# Fitting an antibody to a DUF6455 protein

The site on this DUF6455 domain-containing protein from Pseudooceanicola mixes hydrophobic and charged side chains across helices and loops. An antibody must cover the greasy surface without burying charges that have no partner.

Target sequence: MPKLGHIHTHLNLVRRMGQATGVDLSEAMQAGQVTSPEWAEMVTNCRGCACADSCRGWLDQQSLAGRTDRAPDYCENTATFARLARVAAE

Starting antibody Fv: VH: EVQLVESGGGLVQPGGSLRLSCAASGFTDSLRQANWVRQAPGKGLEWVGQIFKRKYGTTTHYAESVKGRFTISRDDSKNSLYLQMNSLKTEDTAVYYCARVDSGQPSVDYWGQGTTVTVSS VL: DIVMTQTPLSLSVTPGQPASISCKSSQSLVYDEFFLYFNWVLQKPGQSPQRLIYEISNRASGVPDRFSGSGSGTDFTLKISRVEAEDVGVYYCMQILDDLTFGQGTKLEIK

A model of the two together, with the target as the first chain:
């Protein structure tokens, strides 16, 4: 069994969390607001998260509700998403 | 500058216990993702286990050969890792290294100098 | 578990000549250009292991440019363009996707 979560699963969760919090990670990377090491670290942080099922459920609800300015407190990347959302609003 | 220093190795009889320490210095962040790796005399590198710090709690995983006997822990206030080894066997004789992982550039970016464990009657 | 198979296990090279070491993994270690989980590690005689190549092709600090890494998917290669006496040691390939798994090692010696 993998020690960290499956890489494809968590790639998708990180991308969805960006969308839910107003961060387009593709645009952020193209703009230099996320470096490739930061991107790899975000995915690894997410792969180490014990709350993937809760995270998926929260994300499913956000796609129906269509609003939030903040990732859940349990997200390993909360501070990073908050920083990127501020930069995107500028 | 940046260092990992293992300690606590020694001679111990089969069935005995030993606790290894790995002190990190010169790092600006904690040992979020770290491993213990061992090398038996004349042999290759063998992974022993890992620890991964989460926002709430930690996760550990172990090689089958040590599972149930070895425990990895951390003390963030001392920036240190520990390997508690119980029920030691002669095949646990090795040099034990701690290894720091750089998750942003997936690699072991720092290795300690190792500490020697000899399990012999 | 990910198995790393390294060839050759022993290599004897005349100084100034090239050397090549291959490593194959039992599953992909490449997940686009940003997620590269393959490394080369060098252990010189009497020393602890040290990072040689990370992310397939990036040389660690202080590693001479005669060392190069390449590969993709499951097949990886380390090349030394001109072997020098200081290059002796054991070279390990290593995966870091889940845990750490090492190849058997390739002992490089000077003829």

All structures and binding effects here are computed, not measured, and may be mistaken. Numbering is sequential along each chain, and each step modifies the incumbent, the best design so far.

## Around the target's Ser36–Gly48 stretch

Q: Does heavy-chain Arg32Lys/Pro106Leu hurt binding?

A: No, it is predicted to help greatly, and the variant becomes the incumbent. In CDR-H1, lysine gives up arginine's hydrogen bond to target Asn45. In CDR-H3, leucine reaches target Ala40, whereas proline has no lasting contact. The added hydrophobic packing may explain the gain, but neither swap is tested alone.

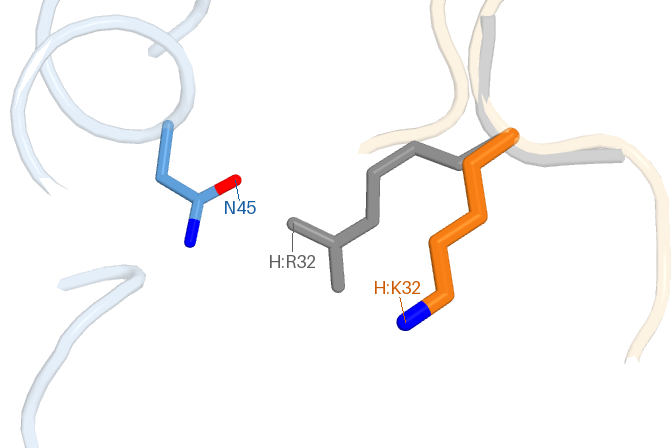
Heavy-chain Arg32Lys near target Asn45, with the old side chain gray, the new one orange and the target blue. Throughout, dashed lines are the polar contacts of just the one model drawn; the text counts only contacts that most of the models share.

Q: Does heavy-chain Ser103Leu/light-chain Phe34Val give better affinity than the incumbent has?

A: No, predicted affinity is poorer. Leucine keeps serine's contact with target Thr44 and adds Glu41, but valine in CDR-L1 loses phenylalanine's hold on target Met29 and Trp39. Either the lost aromatic cover or a greasy group beside glutamate could be responsible.

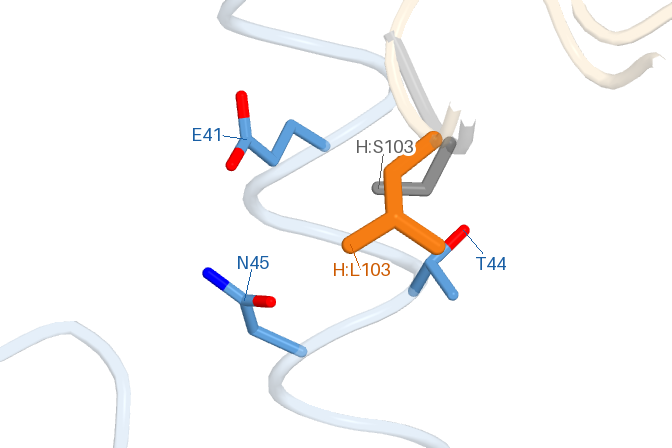
Heavy-chain Ser103Leu with target Glu41, Thr44 and Asn45.

Q: Does heavy-chain Gln33Trp lose or gain affinity?

A: It gains predicted affinity and is carried forward. Glutamine in CDR-H1 only grazes target Leu4 and Thr44, while tryptophan rests against both, its broad ring probably filling spare space. Heavy-chain Lys32 also gains a salt bridge to target Glu76.

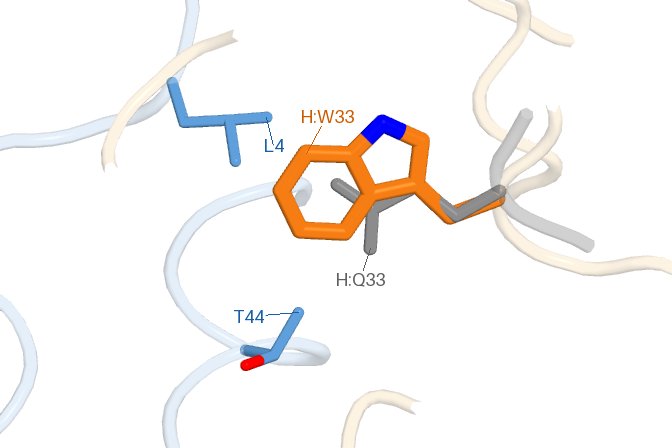
Heavy-chain Gln33Trp with target Leu4 and Thr44.

Q: What is the expected effect of heavy-chain Gly104Phe?

A: It is expected to diminish binding. This CDR-H3 glycine skims target Pro37, Ala40 and Glu41; phenylalanine presses on Pro37, Glu38 and Glu41. Heavy-chain contacts with target Ala50, Glu76 and Thr78 disappear, suggesting that the ring displaces neighboring loops.

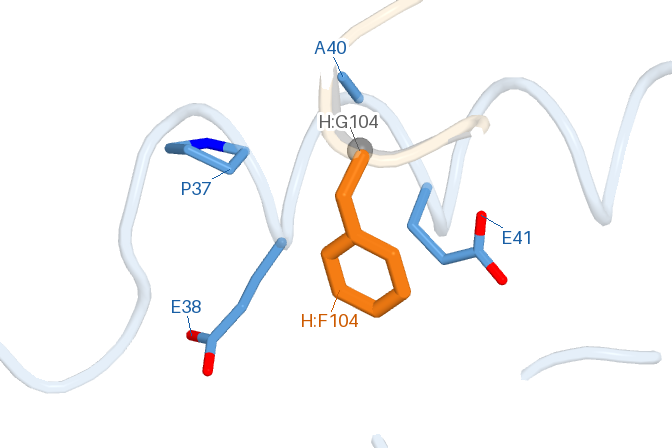
Heavy-chain Gly104Phe with target Pro37, Glu38, Ala40 and Glu41.

## The target's N-terminus and the region around Arg47

Q: What is the effect of light-chain Leu97Gly on binding?

A: Negative, by prediction. The backbone hydrogen bond to target Arg47 survives, but neighboring light-chain Asp98 trades its salt bridge with Arg47 for one with target Lys3. Glycine's flexibility may loosen CDR-L3.

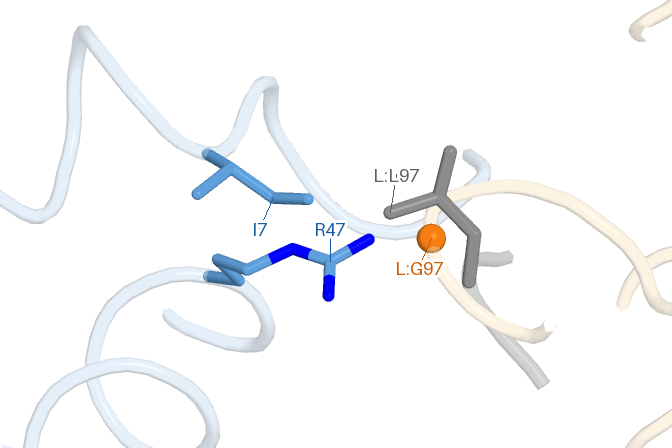
Light-chain Leu97Gly with target Ile7 and Arg47.

Q: Does heavy-chain Arg54Met/light-chain Tyr31Val hurt binding?

A: No, modelled binding is essentially unchanged, and the incumbent stays. In CDR-H2, methionine touches target Gly48 where arginine touches Ala50. In CDR-L1, valine keeps tyrosine's contact with target Ile7 but loses His8. Neither original side chain seems essential, though their effects could cancel.

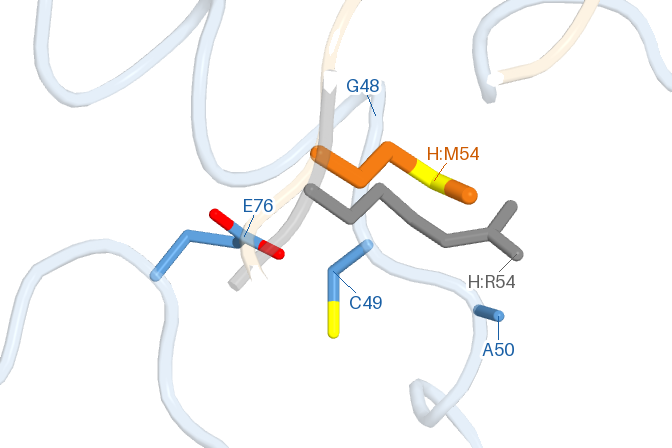
Heavy-chain Arg54Met with target Gly48, Cys49, Ala50 and Glu76.

Q: Does light-chain Asp98Glu improve on the incumbent's affinity?

A: No, computed affinity is about equal. Aspartate in CDR-L3 touches target Pro2 and pairs with Arg47; the longer glutamate lies against target Lys3 and Leu4 instead. The new packing may offset the lost salt bridge, or that bridge may contribute little.

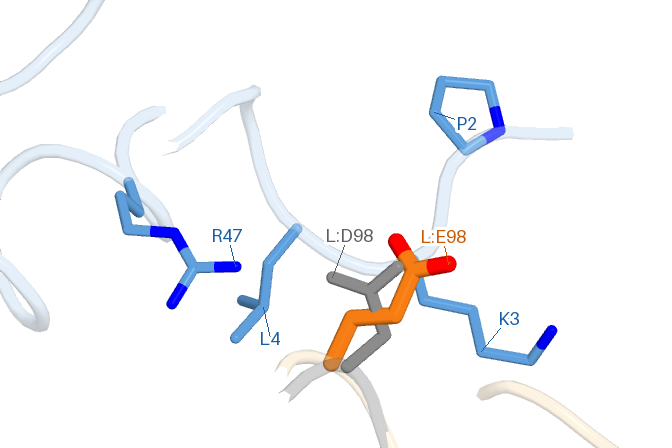
Light-chain Asp98Glu with target Pro2, Lys3, Leu4 and Arg47.

## The helical face and its borders

Q: Does heavy-chain Gly104Leu lose or gain affinity?

A: It loses predicted affinity. Leucine lies against target Pro37, Glu38 and Glu41, a surface glycine hardly reaches, while heavy-chain Leu106 comes away from target Ala40. As with phenylalanine, added bulk appears to disturb packing elsewhere.

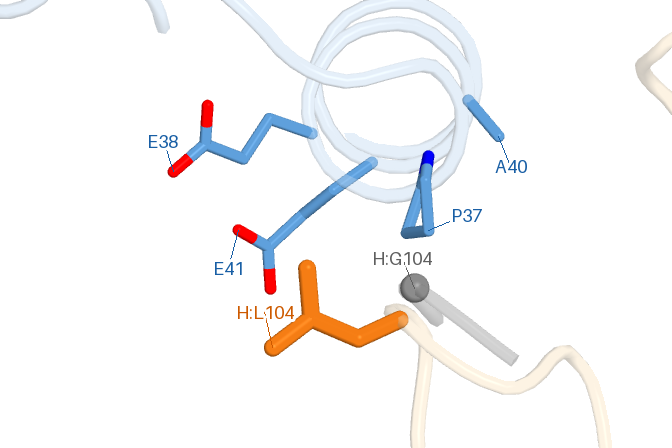
Heavy-chain Gly104Leu with target Pro37, Glu38, Ala40 and Glu41.

Q: What is the expected effect of light-chain Tyr31Val alone?

A: It is expected to have essentially no effect. Valine again holds target Ile7 and releases His8, while light-chain Leu97 replaces light-chain Phe35 against Ile7. These hydrophobic neighbors seem able to share the job of covering it.

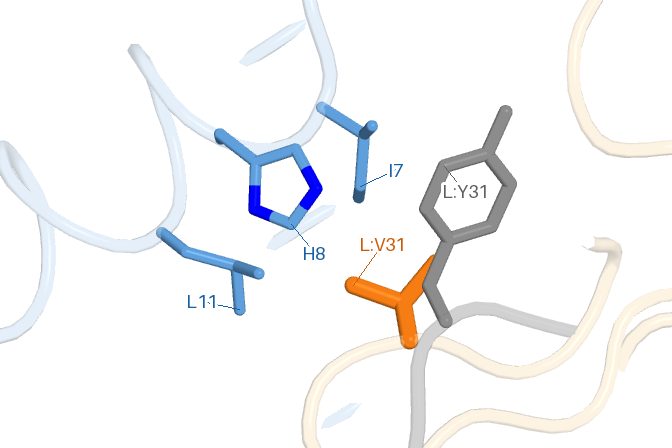
Light-chain Tyr31Val with target Ile7, His8 and Leu11.

Q: What is the effect of heavy-chain Arg54Trp/light-chain Asp98Ser?

A: Neutral, as modelled. Tryptophan extends arginine's contact with target Ala50 to Cys49 and Cys51. Serine loses the salt bridge to target Arg47, and heavy-chain hydrogen bonds to target Asp73 and Thr78 also go. Both positions again look tolerant, although gains could mask losses.

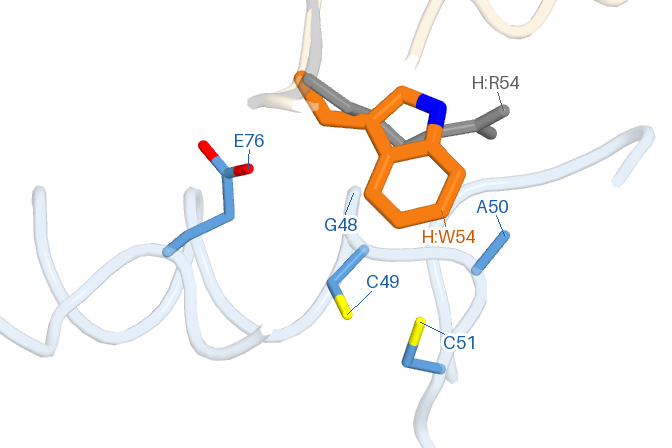
Heavy-chain Arg54Trp with target Cys49, Ala50, Cys51 and Glu76.

Q: Does heavy-chain Gly104Phe/light-chain Asp99Arg hurt binding?

A: Yes, it is predicted to hurt severely. Phenylalanine again meets target Pro37, Glu38 and Glu41. In CDR-L3, arginine forfeits aspartate's salt bridge to target Lys3 and finds no stable partner. The loss exceeds that from Gly104Phe alone, suggesting an added cost for reversing the charge near that lysine.

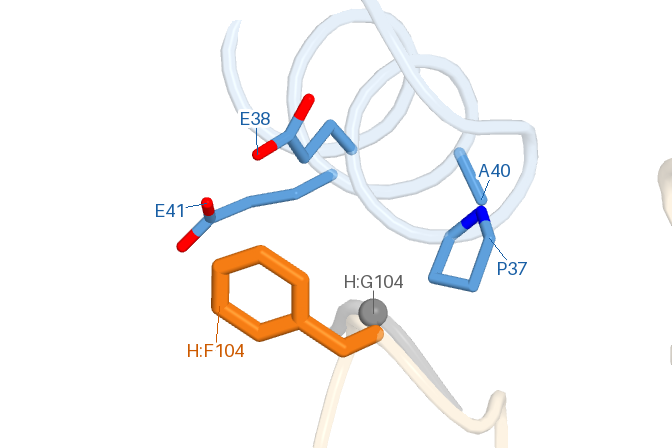
Heavy-chain Gly104Phe with target Pro37, Glu38, Ala40 and Glu41.

Q: Does heavy-chain Gly104Val give better affinity than the incumbent has?

A: No, computed affinity is poorer. Valine settles on target Pro37, but heavy-chain Ser103 and Leu106 lose their packing against target Glu41 and Ala40, respectively. Since valine, leucine and phenylalanine all fare worse, the loop probably needs glycine's small size or backbone freedom.

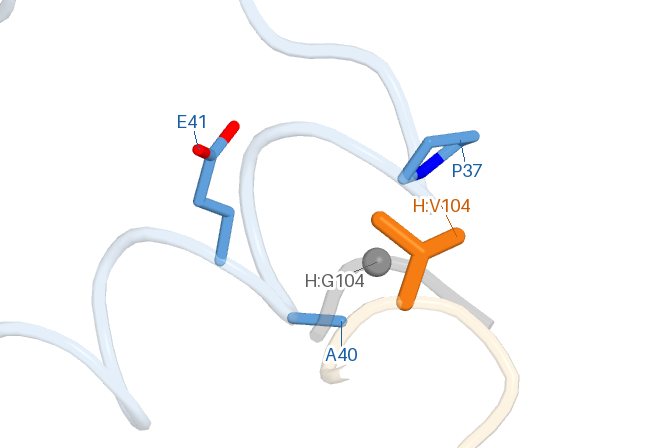
Heavy-chain Gly104Val with target Pro37, Ala40 and Glu41.

## The patches around target Trp39 and Leu4

Q: Does light-chain Phe35Leu lose or gain affinity?

A: It gains predicted affinity and becomes the incumbent. Leucine in CDR-L1 retains target Leu11, Trp39, Ala40 and Val43, leaving Ile7 to light-chain Leu97. New hydrogen bonds join light-chain Asp32 to target Trp39, and the heavy-chain Gly104 backbone to target Glu41, although the salt bridge to target Glu76 is lost. The smaller hydrophobe may let the loops seat more closely.

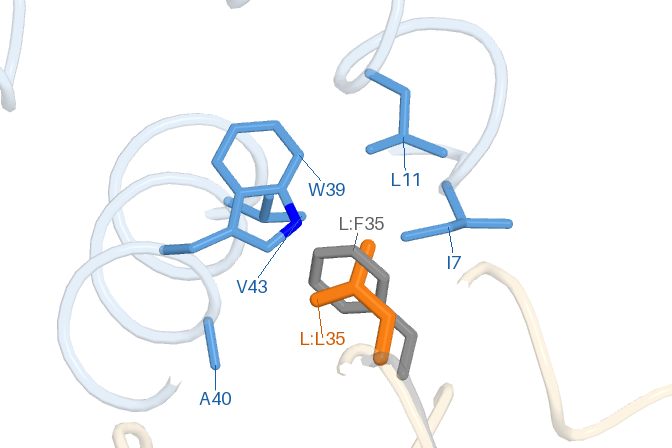
Light-chain Phe35Leu with target Ile7, Leu11, Trp39, Ala40 and Val43.

Q: What is the expected effect of heavy-chain Trp33Met?

A: No appreciable effect is expected, so tryptophan stays. Methionine keeps target Leu4 but loses Thr44, and heavy-chain Phe52 withdraws from both. The contacts do not explain why this costs so little.

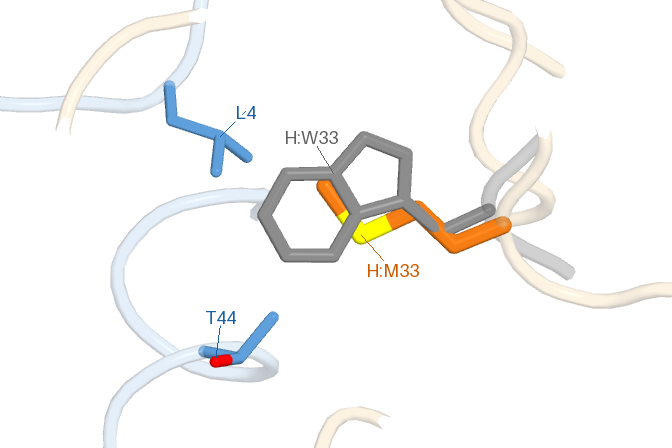
Heavy-chain Trp33Met with target Leu4 and Thr44.

Q: What is the effect of heavy-chain Trp33Phe/Ser103Met?

A: Neutral, by prediction, so neither swap is kept. Phenylalanine covers target Leu4 and Thr44 as tryptophan does, suggesting a smaller ring can suffice. Methionine keeps serine's contact with target Thr44 and replaces its hydrogen bond to Glu41 with packing.

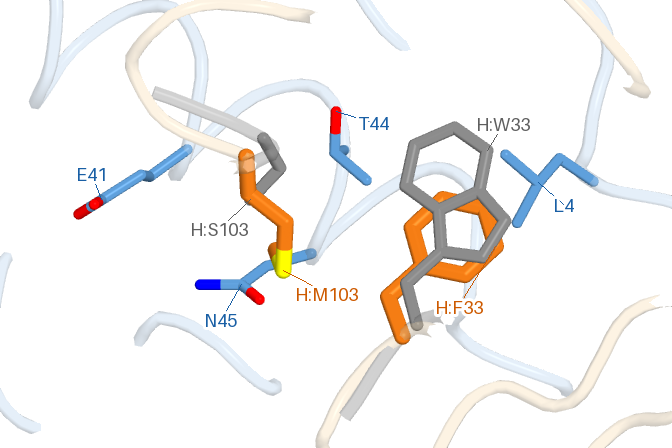
Heavy-chain Trp33Phe/Ser103Met with target Leu4, Glu41, Thr44 and Asn45.

## The whole interface

The best design carries heavy-chain Arg32Lys/Gln33Trp/Pro106Leu and light-chain Phe35Leu, and is predicted to bind far better than the start.

Final sequence: VH: EVQLVESGGGLVQPGGSLRLSCAASGFTDSLKWANWVRQAPGKGLEWVGQIFKRKYGTTTHYAESVKGRFTISRDDSKNSLYLQMNSLKTEDTAVYYCARVDSGQLSVDYWGQGTTVTVSS VL: DIVMTQTPLSLSVTPGQPASISCKSSQSLVYDEFLLYFNWVLQKPGQSPQRLIYEISNRASGVPDRFSGSGSGTDFTLKISRVEAEDVGVYYCMQILDDLTFGQGTKLEIK

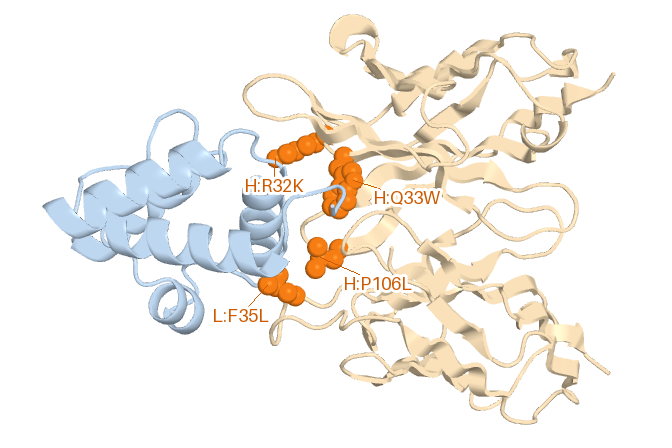
The final complex, with the target pale blue, the binder pale orange and changed side chains as orange spheres.

The predictions favor a closely fitted hydrophobic center. Heavy-chain position 33 suits tryptophan, methionine or probably phenylalanine against target Leu4. Light-chain position 35 prefers leucine to phenylalanine beside target Trp39. Heavy-chain Leu106 on target Ala40 and light-chain Phe34 on target Met29 also look useful, though that evidence comes from paired swaps.

Around this center, the predictions favor keeping light-chain Asp99 opposite target Lys3, while heavy-chain position 54 and light-chain positions 31 and 98 accept the alternatives tried. They argue against glycine at light-chain position 97, a positive charge at light-chain position 99, and added bulk at heavy-chain Gly104, even when it makes new contacts.